The target is the DNA polymerase beta domain protein region from Burkholderiales.

Target sequence: MGMLDTEVSTAIQAFLVKARRVMPIERAFVYGSRARGDARPDSDVDVAVILPGTRGDLIETQRTLSNTAFDVLLETGQLVSPTPIWEEDWEHPEHYTNPRFIKNVRRDGIPV

Starting minibinder sequence: MDRLLRAYRRFIRKFFRTLRDSGLSPDERRRAIEEFDAWLSEQAPSPARDEARALFERLAREFR

In silico complex, binder last:
């Protein structure tokens, strides 16, 4: 199991605090190498961000998350890489462009 | 500035790595590149942003 060190955990919380000021985030999960436990010290922090309801405007949402992630990178040195997933897709992966991705996050993701 | 430029470069390189490993269609990839371009243009003007734009444009041309 990937144990999240203090620096990474701090960066994730900084990201979530800032992002929650501008959008409703229901849940978030670390996935990828840090969830699998095979991350290097310089690995990015992949975070799935669950948003309420049906799929919204992906372009606007990704832009907002990118702004937040860049601020966190400057503040902490950690690159948080957010992936928005709307609740409808999270609950019904067959509607998502890559259903296996959601299945993997459900199986392996670390709740934060 | 050196810290800002390093942040831009890391962010841009991550973007293209993620895009390459995505399951997105060619049209979706083109749209994603356009979206990132817009984000970069919205950042405060700086010499670091100018250098970052040059990197972004080079990587976009090489992306295939």
């Amino acid at each position: 199991m990937g144990m999240l060190d203090t620096e990474v955990s701090t960066a994730i919380q900084a990201f979530l605090v800032k992002a929650r000021r501008v959008m409703p985030i229901e849940r978030a999960f670390v996935y990828g190498s840090r969830a699998r436990g095979d991350a290097r010290p310089d690995s990015d922090v992949d975070v799935a961000v669950i948003l309420p309801g049906t799929r919204g405007d992906l372009i606007e949402t990704q832009r907002t998350l990118s702004n937040t992630a860049f601020d966190v990178l400057l503040e902490t040195g950690q690159l948080v890489s957010p992936t928005p997933i709307w609740e409808e897709d999270w609950e019904h992966p067959e509607h998502y462009t890559n259903p296996r991705f959601i299945k993997n996050v459900r199986r392996d993701g670390i709740p934060v | 500035m050196d810290r800002l430029l390093r942040a831009y470069r890391r962010f841009i390189r991550k973007f293209f790595r993620t895009l390459r490993d995505s399951g997105l269609s060619p049209d979706e990839r083109r749209r994603a590149i356009e979206e990132f371009d817009a984000w970069l243009s919205e950042q405060a003007p700086s010499p670091a942003r100018d250098e970052a734009r040059a990197l972004f444009e080079r990587l976009a041309r090489e992306f295939r």

All structures and effects described here are computational predictions, and none has been tested by experiment.

## Variant R10F

Variant R10F gives a predicted loss of affinity relative to the starting design, which serves as the parent sequence. In the binder's first helix, R10 forms a salt bridge with target D44, donates a hydrogen bond to the backbone of target G77 and lies against target L73 and L79. Phenylalanine instead meets target S66, A69, L79, S81 and P82, and the binder shifts. These new contacts apparently do not compensate for the lost polar bonds, and the substitution is discarded.

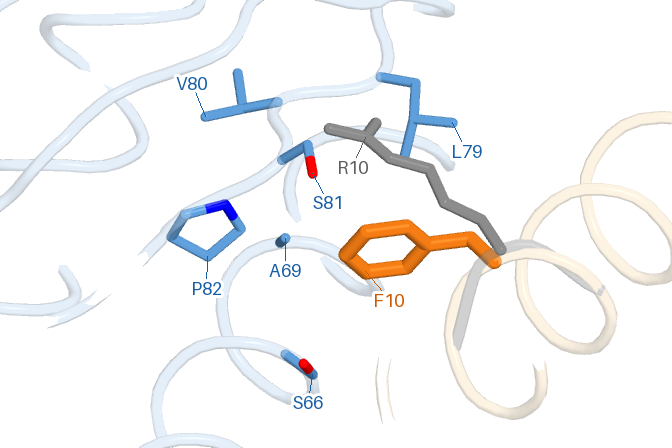
R10F is shown with the old binder superposed on the new pose, the old side chain in gray, the new one in orange, and target S66, A69, L79, V80, S81 and P82 in blue. Here and below, any dashes link polar atoms that lie close in one sampled model; only those that persist from model to model count as bonds in the text.

## Variant F11N

Following F11N, the complex shows severely impaired predicted binding. F11, also in the first helix, rests against target S66, F70 and L79. Asparagine keeps the S66 contact and hydrogen-bonds to target N67, but it reaches neither hydrophobic residue, and the binder changes position. The new bond seems a poor exchange for the nonpolar surface that the ring covers.

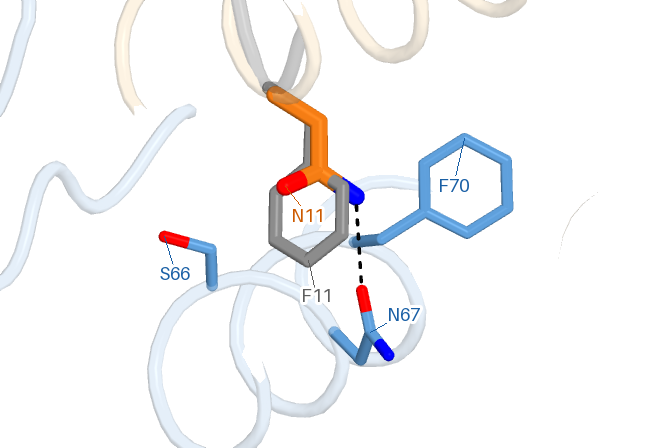
F11N is shown beside target S66, N67 and F70, with the old binder superposed on the new pose.

## Variant Y8E

The takeaway for Y8E is that predicted binding deteriorates sharply. In the parent sequence, Y8 extends from the first helix to touch target F70. The variant yields no reliable model of the complex, so its contacts cannot be described. Plausibly, a carboxylate is an unsuitable replacement for an aromatic ring beside this hydrophobic residue.

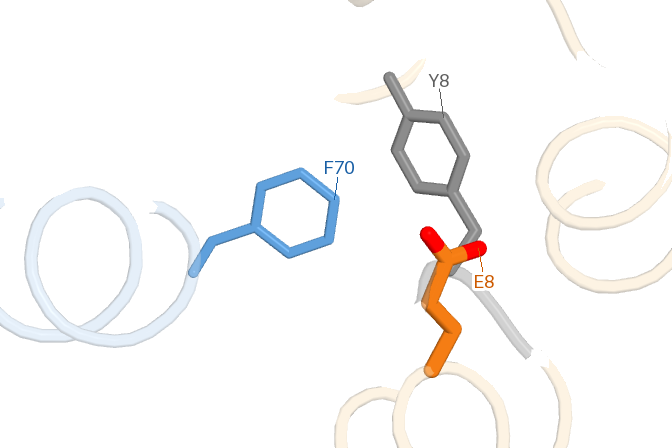
Y8E is shown beside target F70.

## Variant R10L

The verdict on R10L is that predicted binding worsens. Leucine preserves only the contact with target L73, giving up the salt bridge to D44, the hydrogen bond to G77 and the contact with L79. As with phenylalanine, hydrophobicity appears unable to replace a long side chain that ends in a charged hydrogen-bond donor.

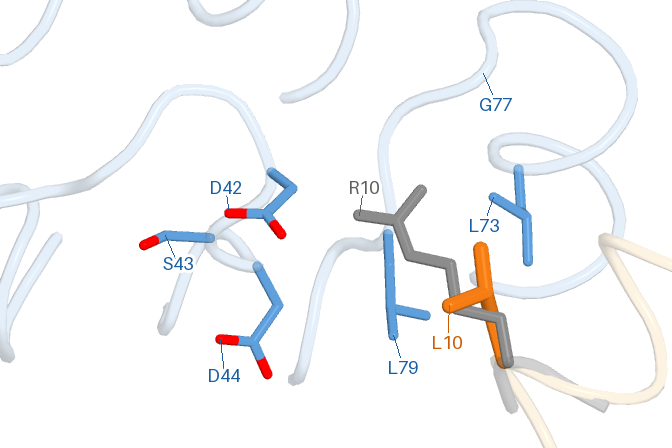
R10L is shown among target D42, S43, D44, L73, G77 and L79.

## Variant E35M

Variant E35M gives a predicted gain in affinity. In the binder's second helix, E35 touches only target I59, whereas methionine reaches I59, E60 and R63. Binder L24 and E28 also come into contact with I59, and binder R31 forms a salt bridge with target D57, although the one between binder E42 and target R63 is lost. A flexible, nonpolar side chain probably suits I59 better and avoids placing a negative charge near E60. E35M is carried forward in the parent sequence.

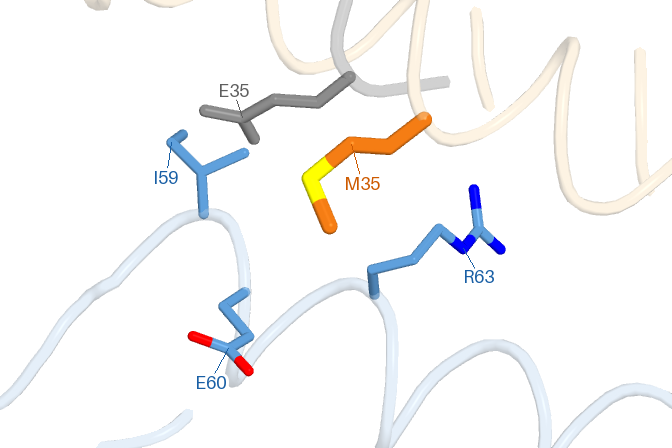
E35M is shown beside target I59, E60 and R63.

## Variant W39F

Following W39F, the complex shows weaker predicted binding than with the E35M parent sequence. W39, in the second helix, lies against target N67 and F70 and hydrogen-bonds to N67. Phenylalanine retains both neighbours but lacks the indole NH needed for the bond. That missing donor, perhaps together with the smaller ring, is the likely cause.

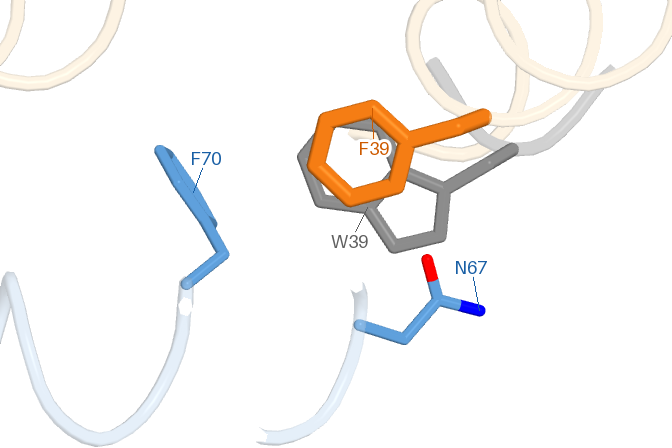
W39F is shown beside target N67 and F70.

## Variant R31H

For R31H, the finding is that predicted binding deteriorates. R31 in the second helix pairs with target D57 and touches target I59. Histidine, which is shorter and mostly uncharged, keeps only the I59 contact, while binder L24 and E28 lose theirs with the same residue. The cost may reflect both the missing salt bridge and looser packing nearby.

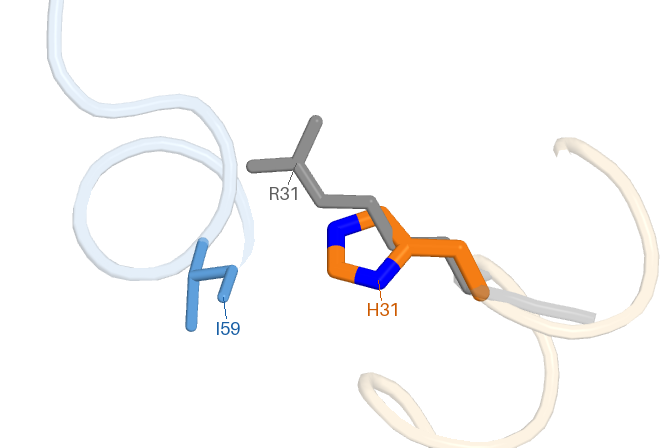
R31H is shown beside target I59, with the old binder superposed on the new pose.

## Variant R3E

For R3E in the binder, the computed verdict is poorer binding. Near the start of the first helix, R3 donates a hydrogen bond to the backbone of target L74. Glutamate cannot donate such a bond and makes no persistent contact with the target, which may account for the decline.

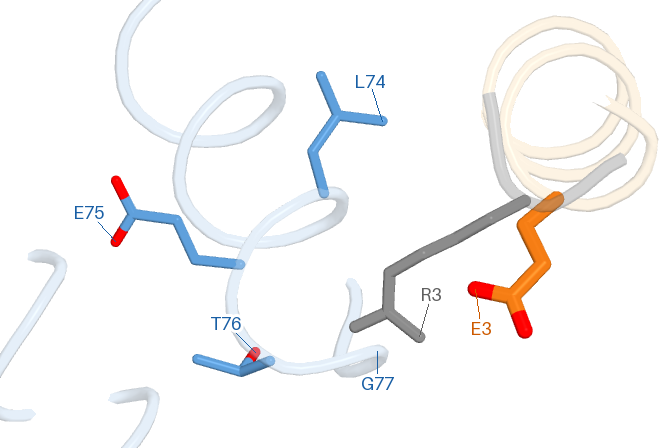
R3E is shown near target L74, E75, T76 and G77.

## Variant F11Y

Variant F11Y leads to a loss of predicted affinity. Tyrosine preserves the contacts of binder F11 with target S66 and F70, and adds hydrogen bonds to target R63 and N67 and to the backbone of S66 and N67. The contacts alone therefore do not explain the result. One possibility, consistent with F11N, is that removing a polar group from water at this position costs more than its new bonds return.

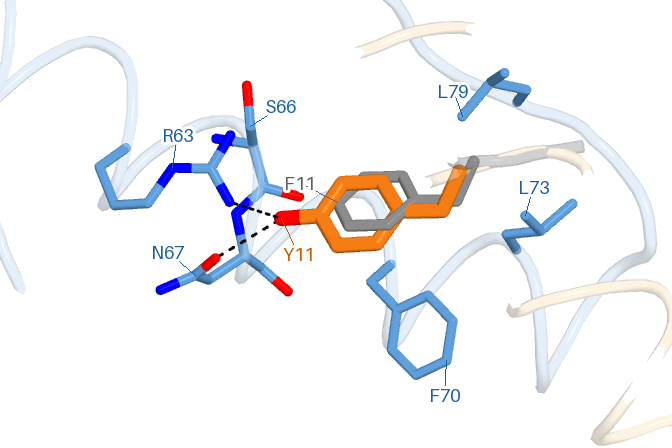
F11Y is shown among target R63, S66, N67, F70, L73 and L79.

## Variant R10Y

Following R10Y, the modelled complex shows greatly impaired binding. In the current parent sequence, R10 pairs with target D44, hydrogen-bonds to the backbones of target D42 and G77, and touches L79. Tyrosine merely lies against target L79 and S81. The binder moves, and its K14 also loses a salt bridge to D44, suggesting that the arginine helps hold the first helix in register with this acidic loop.

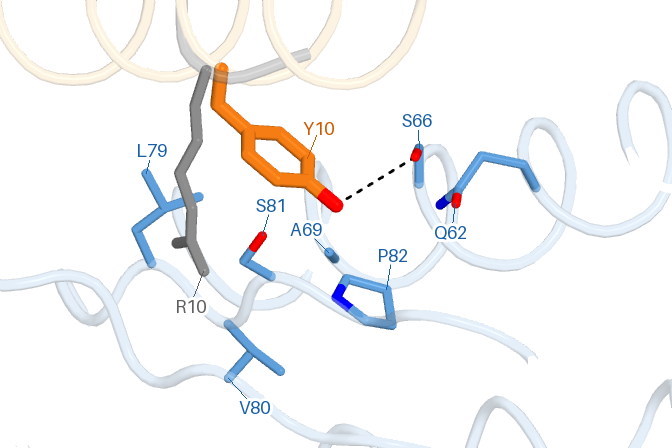
R10Y is shown with target Q62, S66, A69, L79, V80, S81 and P82, with the old binder superposed on the new pose.

## Variant K14A

The takeaway for K14A is a steep deterioration in predicted binding. One helical turn beyond binder R10, K14 runs alongside target D44 and L79 and forms a salt bridge with D44. Alanine only grazes these residues, and the more distant pairing of binder R31 with target D57 disappears as well. The reach of lysine, its charge or both appear to matter.

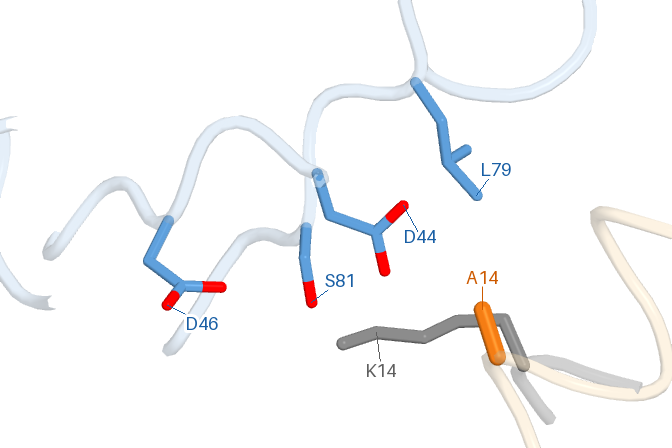
K14A is shown beside target D44, D46, L79 and S81.

## Variant R3L

The verdict on R3L is worsened predicted binding. Like glutamate, leucine gives up the hydrogen bond to the backbone of target L74 and finds no lasting partner. Since an acidic and a neutral replacement both fare worse, loss of the arginine's contribution is a more economical explanation than charge repulsion alone.

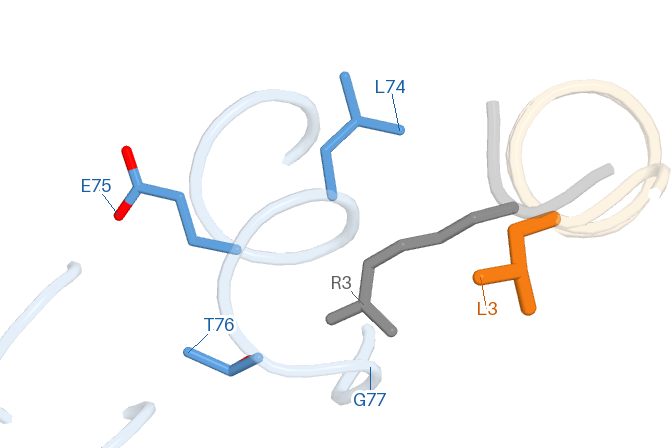
R3L is shown near target L74, E75, T76 and G77.

## Variant K14I

Variant K14I produces a large predicted loss of affinity. Isoleucine maintains contact with target D44 and L79 but cannot form the lysine's salt bridge, and binder R10 loses its own bridge to D44. Taken with K14A, this suggests that nonpolar bulk is insufficient and that the position needs a positive charge within reach of the aspartate.

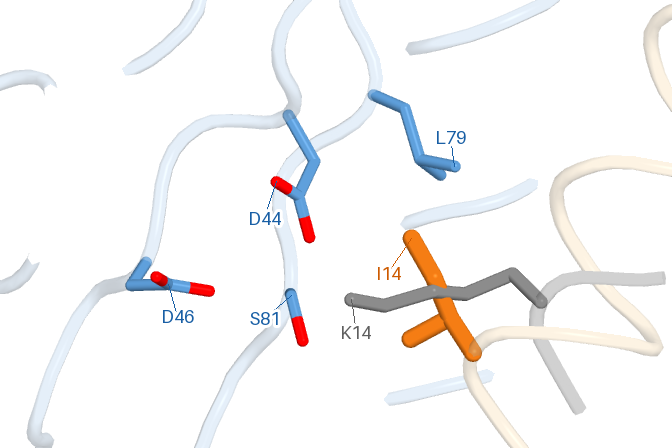
K14I is shown beside target D44, D46, L79 and S81.

## Variant R10F in the E35M background

Following R10F, now combined with E35M, the complex shows severely impaired predicted binding. The ring touches target D44, L79 and S81 but reproduces neither the arginine's salt bridge nor its hydrogen bonds to the target backbone. As with R10Y, the binder is displaced and its K14 separates from D44. The altered second helix does not seem to relieve the dependence on R10.

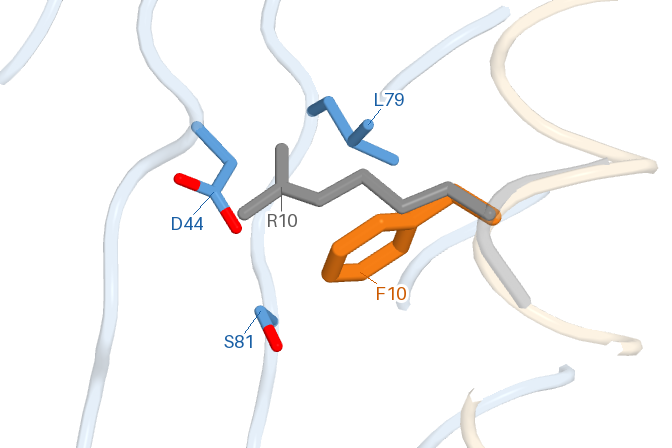
R10F is shown beside target D44, L79 and S81, with the old binder superposed on the new pose.

## Variant Y8F

For Y8F, the conclusion is that predicted binding deteriorates. Both rings rest against target F70, and the tyrosine hydroxyl has no identified bonding partner on the target. A contact between binder F36 and target R63 disappears, but the contacts at position 8 itself offer no explanation.

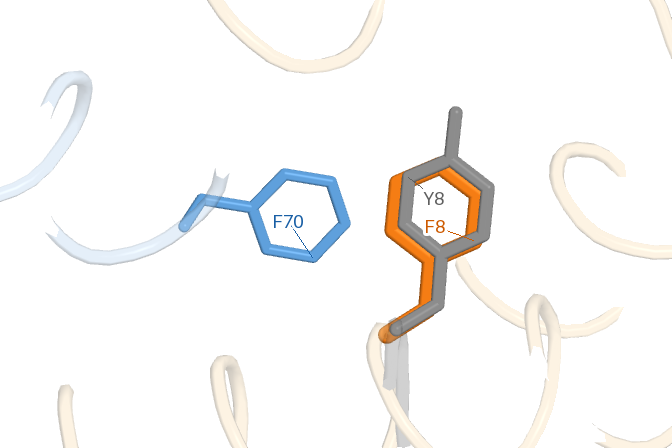
Y8F is shown beside target F70.

## Variant A32L

For A32L in the binder, the computed verdict is improved binding. A32, in the second helix, scarcely reaches target I59, whereas leucine sits against both I59 and Q62. Elsewhere, binder F11 regains target L79 and the backbone of binder S22 hydrogen-bonds to target N98, while binder R3 and L4 lose their contacts with target L74. The larger side chain probably fills spare space and extends the nonpolar surface beside binder M35. A32L joins E35M in the parent sequence.

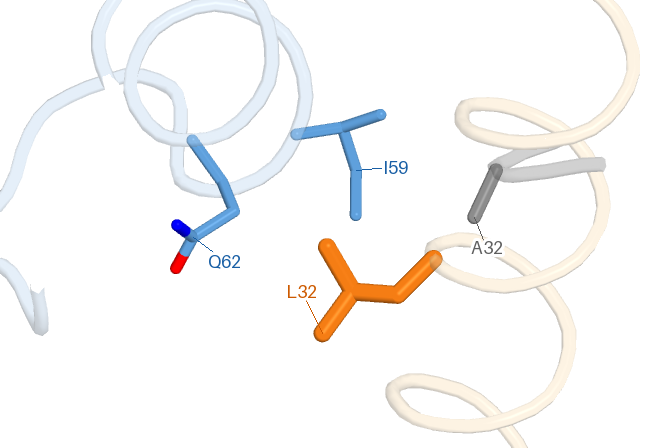
A32L is shown beside target I59 and Q62.

## Variant F36M

Variant F36M gives approximate parity in predicted affinity with the A32L/E35M parent sequence. In this background, neither phenylalanine nor methionine at this second-helix position makes a sustained contact with the target. That may be why exchanging one hydrophobic residue for the other matters little. The substitution is not retained.

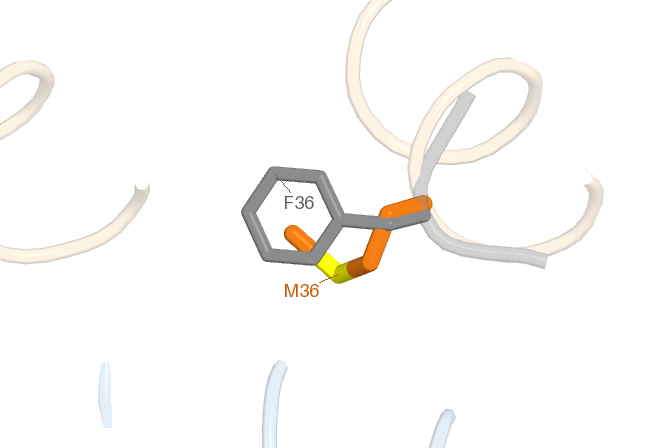
F36M is shown with no target residue close enough to be drawn.

## The resulting design

The best design overall is A32L/E35M, which is predicted to bind far better than the starting sequence and has a confidently modelled interface.

Final sequence: MDRLLRAYRRFIRKFFRTLRDSGLSPDERRRLIEMFDAWLSEQAPSPARDEARALFERLAREFR

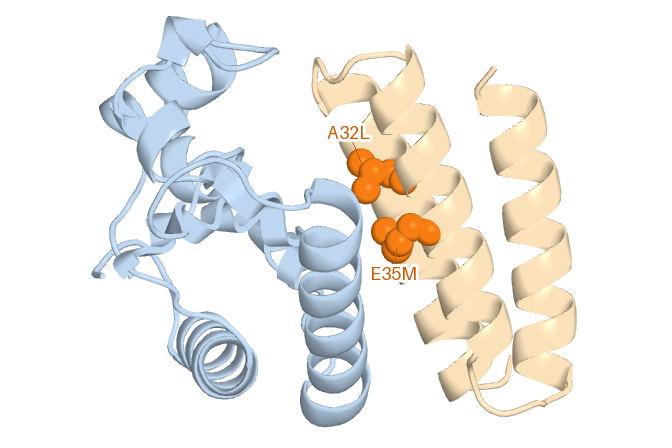
The whole final complex is shown with the target in pale blue, the binder in pale orange and the side chains introduced by A32L/E35M as orange spheres.

## What the target asks of a binder

The predictions favor long, positively charged side chains facing the target's acidic patch. In the final design, binder R10, K14 and R17 all pair with target D44, while K14 also pairs with target D46 and R10 bonds to the backbone of target G77. Every replacement tried at position 10 or 14 lowers predicted affinity, and aromatic residues at position 10 also displace the binder. R17 is not varied, so its importance is inferred from structure alone.

Around target F70, the preference is for aromatic binder residues: tyrosine at position 8, phenylalanine at 11 and tryptophan at 39, the last donating a hydrogen bond to target N67. Even conservative aromatic exchanges are unfavorable here, and the polar substitutions Y8E and F11N are much more so. Arginine is also preferred at binder positions 3 and 31 in the E35M background, although their polar bonds to the target are absent from the final model.

Both predicted gains arise where the second helix faces target I59, Q62 and R63, a surface that suits leucine at binder position 32 and methionine at 35. The predictions thus favor sizeable nonpolar side chains at these two positions, while disfavoring the removal of positive charge opposite target D44 and the addition of polar groups at binder positions 8 and 11, even where new hydrogen bonds result.